User: The target is the protein component of bacterial ribonuclease P, an enzyme that processes tRNA precursors. What is the site like?

Target: MKETLGPQERIRRTQEFGFLYKNGIRFRGRYFTLVYLENKLPFSRLGVVASRKVGRAVARNRAKRRMRDLFRRNKACLPFYADVVAIARKEAAEVPMAELREDFLGGLRSLRKERRTR

Starting antibody Fv: VH: EVQLVESGGGLVQPGGSLRLSCAASGFTFDLFEMNWVRQAPGKGLEWVGEIGMSIFGGTTHYAESVKGRFTISRDDSKNSLYLQMNSLKTEDTAVYYCARDRWWGLPLDDKEGGLDPWGQGTTVTVSS VL: DIVMTQTPLSLSVTPGQPASISCKSSQSLLHRNGNTLLNWVLQKPGQSPQRLIYEVSNRASGVPDRFSGSGSGTDFTLKISRVEAEDVGVYYCMQSRNGGTFGQGTKLEIK

Predicted complex (target, then binder):
Amino acid sequence: MKETLGPQERIRRTQEFGFLYKNGIRFRGRYFTLVYLENKLPFSRLGVVASRKVGRAVARNRAKRRMRDLFRRNKACLPFYADVVAIARKEAAEVPMAELREDFLGGLRSLRKERRTR
Amino acid sequence: EVQLVESGGGLVQPGGSLRLSCAASGFTFDLFEMNWVRQAPGKGLEWVGEIGMSIFGGTTHYAESVKGRFTISRDDSKNSLYLQMNSLKTEDTAVYYCARDRWWGLPLDDKEGGLDPWGQGTTVTVSS
Amino acid sequence: DIVMTQTPLSLSVTPGQPASISCKSSQSLLHRNGNTLLNWVLQKPGQSPQRLIYEVSNRASGVPDRFSGSGSGTDFTLKISRVEAEDVGVYYCMQSRNGGTFGQGTKLEIK
């Protein structure tokens, strides 16, 4: 199964982040919040946000990389194609990957229960 | 203490321009959407417009009464919100408030909503 | 453009008596994310506006439980179970589903 995250699978436009943030279904995890809507594309997309509360640029980039890695490895488990914004919390850069993974999988399971089209 | 302070109000002639400022303190300004609201003398509150977080594109929305004449901007490095008012009319005479949006802010541990806090306002008078 | 209509525009109430303020929107305030974005704002005499109730029925911190909000879709109500002297001011409903719009305001006075 494909575990890559190509350029077309990334949400990069700031306007698209804003739209999803305001309109999406929210899942509040321990280390992040997911905001998502079902899309009409033949694939899911991810955008990652890390505020200044996560830390300096190095910590923010680490949190983003970890969230992208988790998404690309687990996107095949989604019951529908979704646009997802992951909003990293302070701890997302530093907690053990096993803890972050467990929290992230909880978020993906919540998508199975609630579905809203973009 | 969470605080918003408006400034830049004054007397201006019809057709003139004025720029209002709102200084924010006591919270992480860049994580919140911001609003301008005005109140004409003896009248009710009128929403002027909003600006989103810069990280999400800083998208603005305006009331029809000010569209094309007013521009909202923000400078997160200065914790400041701005309202540029052009082509001013006498009906733009009001107290202008800035307010923080608790609903459209970045979801941290905050489960609140509505506009909070509000500034104390700055007075704009448009007359000949 | 969502129009907000408040009734009545003025209330005069004996202390200890209830008060009720109606707010009607021209469109549903139910957002696609499942939340109903109707707020109540109070402006006491000589003061800046302050948050009273958000999302129909949630009291802001420090707001007494004699204030309650209810409603759905397009019809909303603010109730004060027992009006007190400090409740005087102008009450506004505000939608935040699409931009913002205030009702005309309801001035509450004590008889």

Advisor: It spans helices and strands, combining hydrophobic Phe17, Tyr21, Val49 and Ile87 with basic Lys22, Arg26, Arg28, Arg52, Lys53 and Arg89. All structures and binding effects here are computed, not measured. Numbering is sequential along each chain, and residues without a heavy-chain or light-chain label are the target's.

User: Is binding gained or reduced with heavy-chain leucine in place of Phe56, aspartate in place of Pro107 and phenylalanine in place of Leu108?

Advisor: Gained, by prediction, so this mutant becomes the parent, the best design so far. Like the ring it replaces, the leucine meets Tyr21, and it adds a backbone hydrogen bond to Gly18. The aspartate pairs with Lys53, whereas proline made little contact. The new phenylalanine trades backbone hydrogen bonds for packing against Phe32, Thr33 and Arg89. Their individual contributions cannot be separated here.

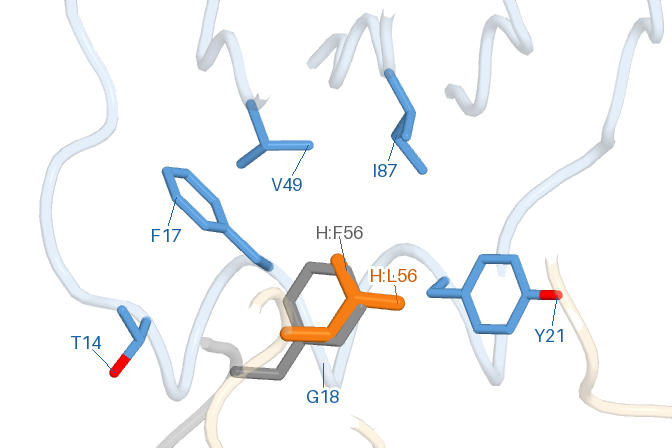
Heavy-chain leucine (orange) in place of Phe56 (gray), with target Phe17, Gly18 and Tyr21 in blue. These views use one predicted model apiece and draw its polar contacts as dashes; the text follows the consensus of the predictions, so the two can differ.

User: If the parent acquires glutamine in place of heavy-chain Asp30, which way does binding move?

Advisor: Sharply downward, the predictions say. The aspartate forms a salt bridge with Arg52, and the mutant cannot be placed reliably. Glutamine is polar but neutral, which suggests the charge matters.

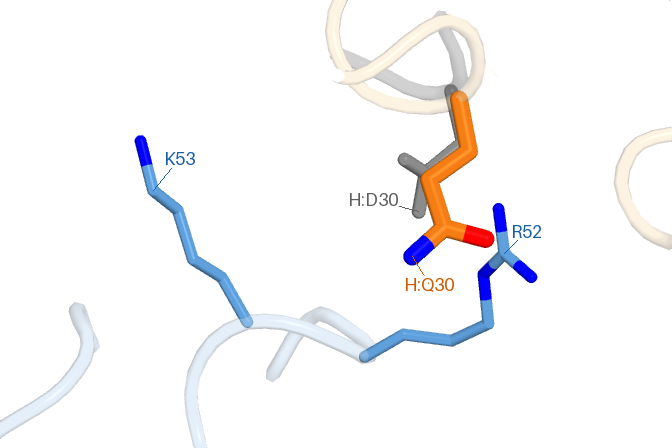
Glutamine in place of heavy-chain Asp30, overlaid on the parent's pose near Arg52 and Lys53.

User: Briefly: heavy-chain tryptophan in place of Asp30, lysine in place of Met53, tyrosine in place of Trp103, and binding?

Advisor: Greatly impaired, as modelled, with no dependable pose. The original residues pair with Arg52, rest on Tyr21 and lie against Arg26, respectively. Removing an acid while adding lysine probably suits this basic surface poorly.

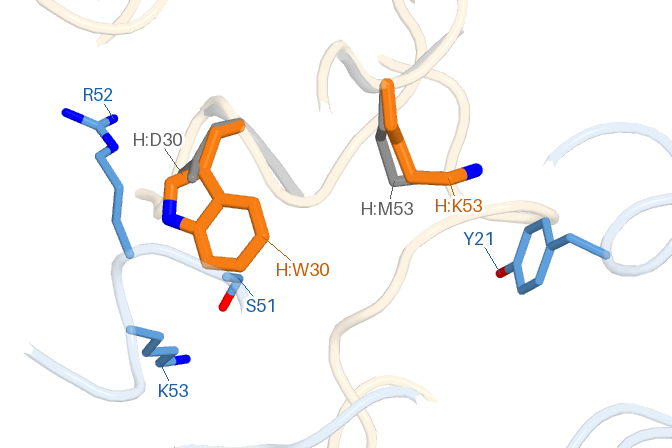
Heavy-chain tryptophan in place of Asp30 and lysine in place of Met53, overlaid on the parent's pose near Tyr21 and Arg52.

User: Should I prioritize heavy-chain asparagine in place of both Asp30 and Glu33, with lysine in place of Gly57?

Advisor: No, predicted binding falls steeply. The acids that pair with Arg52 and Lys22 are gone, and lysine adds positive charge where glycine grazes Thr14. Lost attraction is plausible, though the pose is uncertain.

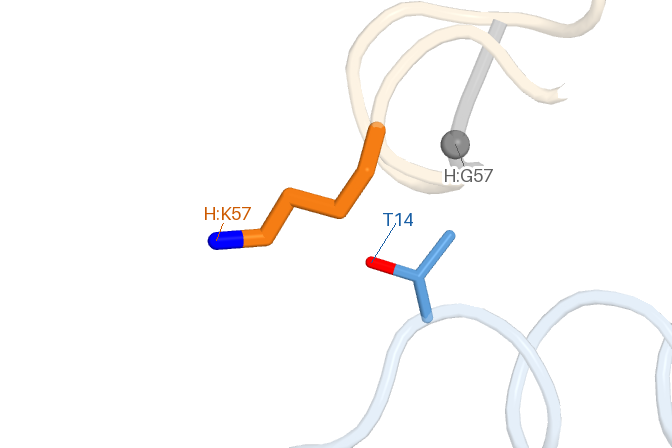
Lysine in place of heavy-chain Gly57, near Thr14.

User: Is binding gained or reduced with leucine in place of heavy-chain Glu33 and aspartate in place of light-chain Asn33?

Advisor: Gained, as computed, and both carry forward. Leucine gives up a salt bridge to Lys22, while aspartate turns glancing contacts into one with Arg26. Heavy-chain Glu50 still pairs with Lys22, perhaps making the loss affordable.

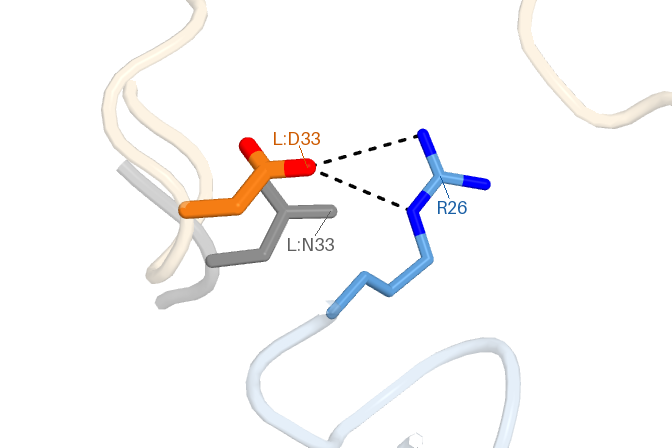
Aspartate in place of light-chain Asn33 near Arg26, with the old binder overlaid on the new pose.

User: Suppose the parent acquires heavy-chain methionine in place of Ile55 and arginine in place of Trp104, plus glutamine in place of light-chain His31. Where does binding go?

Advisor: Far downward, by prediction. In the parent, the isoleucine touches Val49 and Ser51, the tryptophan covers Tyr21 and Lys22, and the histidine hydrogen-bonds to Lys22's backbone. Arginine beside Lys22 may be repelled, but no trustworthy pose shows this.

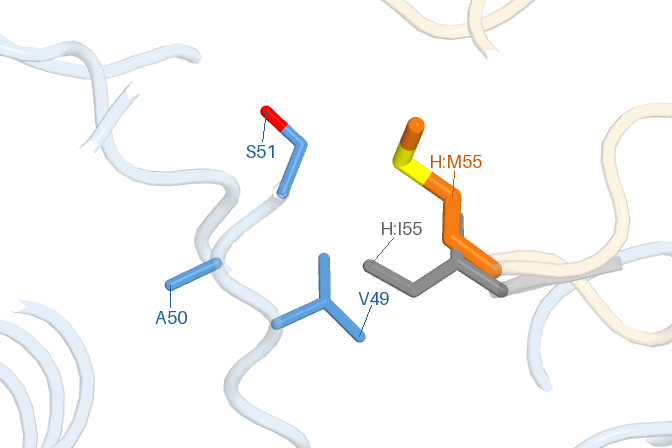
Methionine in place of heavy-chain Ile55, overlaid on the parent's pose near Val49 and Ser51.

User: In short, what do heavy-chain glutamine in place of Glu50, methionine in place of Ile55 and tyrosine in place of Leu106 do?

Advisor: They impair predicted binding. Glutamine reduces the Lys22 salt bridge to a hydrogen bond, methionine loses Val49, and tyrosine loses Tyr21 while bonding to Ile87's backbone. Light-chain Asp33 also loses its Arg26 pairing. New contacts elsewhere apparently fail to compensate.

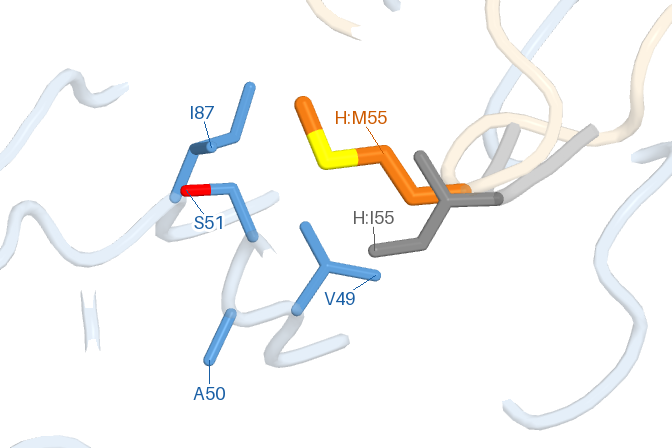
Methionine in place of heavy-chain Ile55, near Val49, Ser51 and Ile87.

User: Should I prioritize heavy-chain serine in place of Trp104 and threonine in place of Leu106, with tryptophan in place of light-chain Asp33?

Advisor: No, binding is expected to fall greatly, and no pose is convincing. Small polar residues probably cannot replace the packing on Tyr21, Lys22 and Ile87, and tryptophan cannot keep the Arg26 salt bridge.

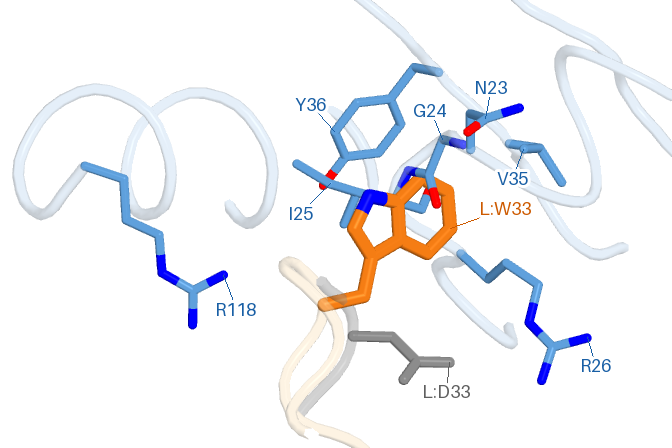
Tryptophan in place of light-chain Asp33, overlaid on the parent's pose near Ile25 and Arg26.

User: Is binding gained or reduced with isoleucine in place of heavy-chain Leu106?

Advisor: Gained, in the model, making this the parent. Both isomers contact Tyr21 and Ile87. Meanwhile heavy-chain Leu56 exchanges Val49 for Ile87, and heavy-chain Phe108 picks up Phe32 and Ala88. Branching nearer the backbone may help the neighbouring side chains settle.

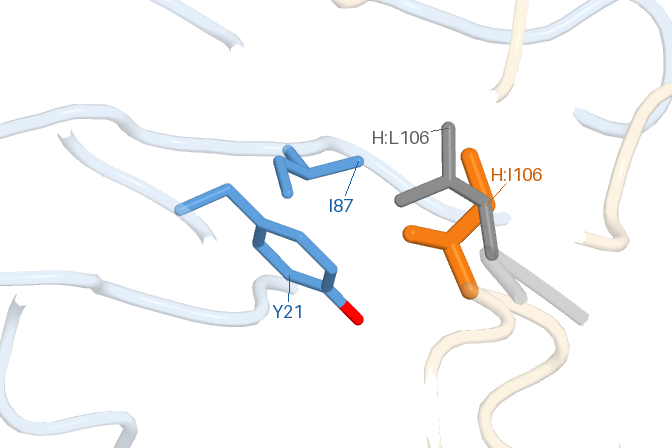
Isoleucine in place of heavy-chain Leu106, near Tyr21 and Ile87.

User: Which way would binding move with heavy-chain asparagine in place of Leu56 and tyrosine in place of Phe108, plus isoleucine in place of light-chain Arg32?

Advisor: Steeply downward, as predicted, with the pose unresolved. The parent's leucine nestles among Phe17, Tyr21 and Ile87, its phenylalanine lies against Phe32 and Arg89, and its arginine bonds to Asn23's backbone. Polar asparagine in a hydrophobic patch is one possible cause.

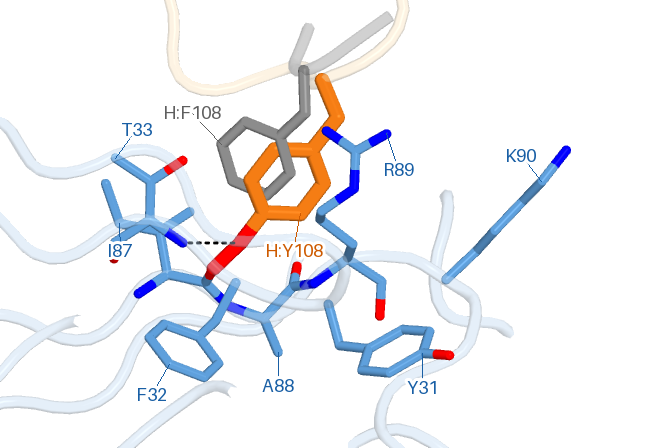
Tyrosine in place of heavy-chain Phe108, near Phe32, Thr33 and Arg89.

User: Briefly: aspartate in place of heavy-chain Trp103 and binding?

Advisor: It severely impairs predicted binding and leaves no reliable pose. Tryptophan lies against Arg26 and hydrogen-bonds to it through the backbone. Even beside arginine, an acid apparently cannot replace that broad ring.

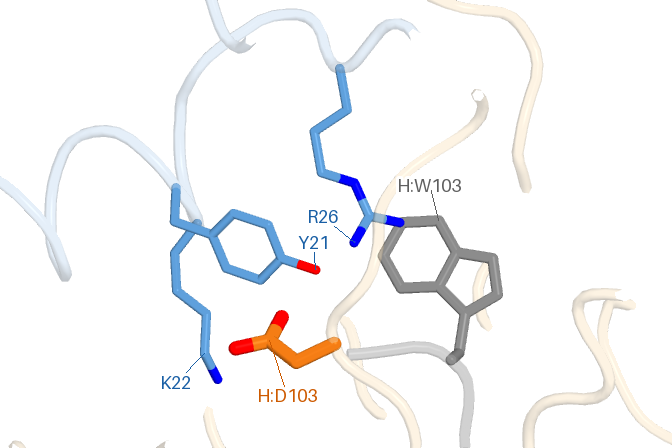
Aspartate in place of heavy-chain Trp103, overlaid on the parent's pose near Tyr21, Lys22 and Arg26.

User: Should I prioritize heavy-chain phenylalanine in place of Leu33, lysine in place of Gly57 and tyrosine in place of Phe108?

Advisor: No, modelled binding falls. Phenylalanine reaches Tyr21 and Lys22, and lysine reaches Thr14, where their predecessors hardly engage. However, tyrosine leaves Phe32, Thr33 and Ala88 for Arg30, heavy-chain Leu56 loses Phe17 and Gly18, and heavy-chain Asp109 loses its Arg89 salt bridge. The added bulk may displace useful contacts.

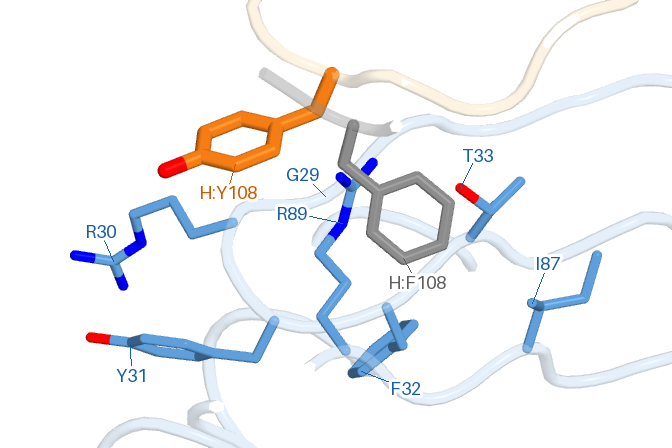
Tyrosine in place of heavy-chain Phe108, near Arg30, Phe32 and Arg89.

User: Is binding gained or reduced with heavy-chain tyrosine in place of Glu50, arginine in place of Gly57 and glutamine in place of Trp104?

Advisor: Greatly reduced, by prediction. Tyrosine forfeits the Lys22 salt bridge, and glutamine keeps a backbone bond to Tyr21 but loses the ring's packing. Arginine gains Arg12, Thr14 and Phe17, while heavy-chain Leu56 loses Phe17 and Gly18, seemingly a poor exchange.

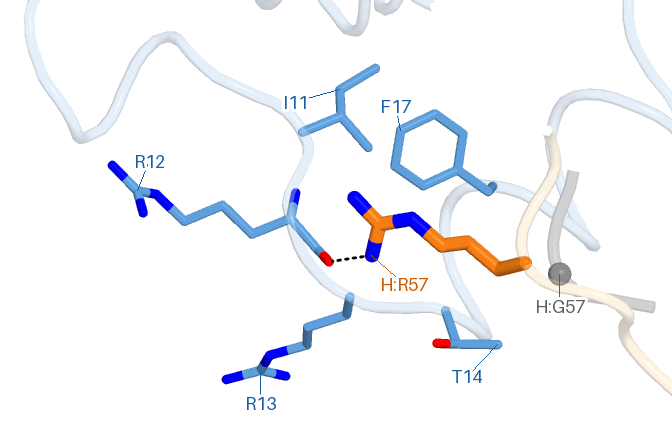
Arginine in place of heavy-chain Gly57, near Arg12, Thr14 and Phe17.

User: If the parent acquires phenylalanine in place of heavy-chain Leu56, where does binding move?

Advisor: Far downward, as computed. The ring keeps leucine's contacts and adds Val85, but heavy-chain Ile55 loses Ser51 and heavy-chain Gly105 loses its backbone bond to Tyr21. Crowding is possible, though the contacts hardly explain so large a drop.

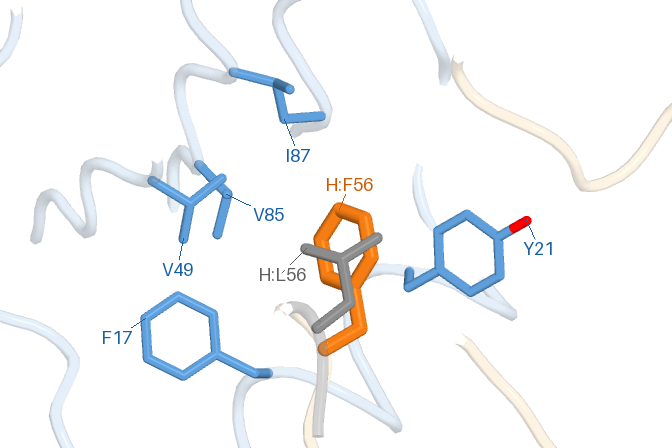
Phenylalanine in place of heavy-chain Leu56, near Phe17, Tyr21, Val85 and Ile87.

User: Briefly: heavy-chain aspartate in place of Leu31 and tyrosine in place of Phe108, plus glycine in place of light-chain Asp33?

Advisor: They improve predicted binding and are kept. The new aspartate gives up leucine's packing on Lys53, and glycine drops the Arg26 salt bridge. Tyrosine moves from the Phe32 area to pack and hydrogen-bond with Arg26 and Arg28. Its loop loses some contacts with Tyr21 and Arg89, but gains backbone bonds to Arg26 and Thr33, and heavy-chain Asp107 pairs with Arg28. This rearrangement may explain the gain, though no single substitution can take credit.

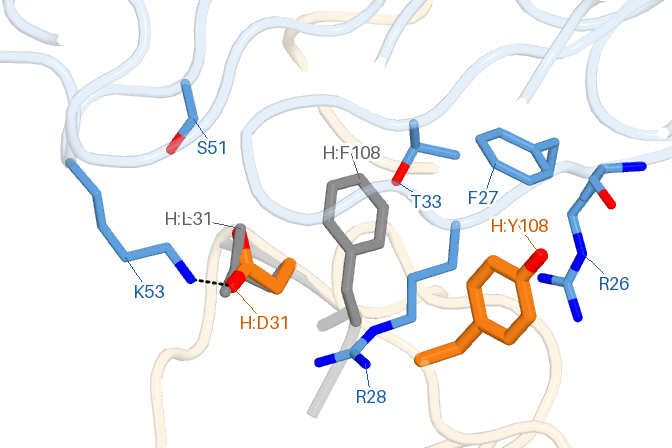
Heavy-chain tyrosine in place of Phe108 and aspartate in place of Leu31 near Arg26, Arg28 and Lys53, with the old binder overlaid on the new pose.

User: Which design ranks best overall?

Advisor: That latest mutant, predicted to bind far better than the start, with a confidently modelled interface. It carries heavy-chain Asp31, Leu33, Leu56, Ile106, Asp107 and Tyr108, plus light-chain Gly33.

Its sequence: VH: EVQLVESGGGLVQPGGSLRLSCAASGFTFDDFLMNWVRQAPGKGLEWVGEIGMSILGGTTHYAESVKGRFTISRDDSKNSLYLQMNSLKTEDTAVYYCARDRWWGIDYDDKEGGLDPWGQGTTVTVSS VL: DIVMTQTPLSLSVTPGQPASISCKSSQSLLHRGGNTLLNWVLQKPGQSPQRLIYEVSNRASGVPDRFSGSGSGTDFTLKISRVEAEDVGVYYCMQSRNGGTFGQGTKLEIK

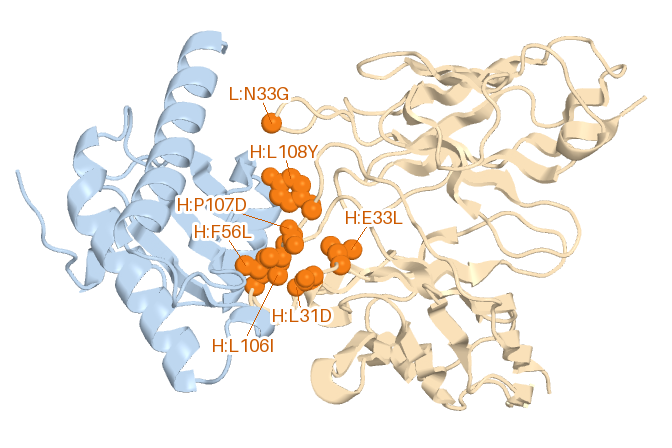
The final complex, target pale blue and binder pale orange, with side chains that differ from the start as orange spheres.

User: What does this target want from a binder?

Advisor: The predictions favor hydrophobic packing surrounded by well-placed acids. On the heavy chain, that means aliphatic Leu56 and Ile106 against the target's hydrophobic patch, and broad rings at Trp103 and Trp104. Heavy-chain Asp30, Glu50 and Asp107 supply charge for target Arg52, Lys22, and Arg28 with Arg89, respectively. Single substitutions support the choices at heavy-chain positions 30, 56, 103 and 106; the rest relies on contacts and combined changes. Heavy-chain Tyr108 appears in both better and worse mutants, so its value may depend on context.

The predictions disfavor neutralizing heavy-chain Asp30 or Glu50, shrinking either tryptophan, or putting phenylalanine at heavy-chain position 56. Every mutant adding lysine or arginine also fares worse, although always alongside other substitutions.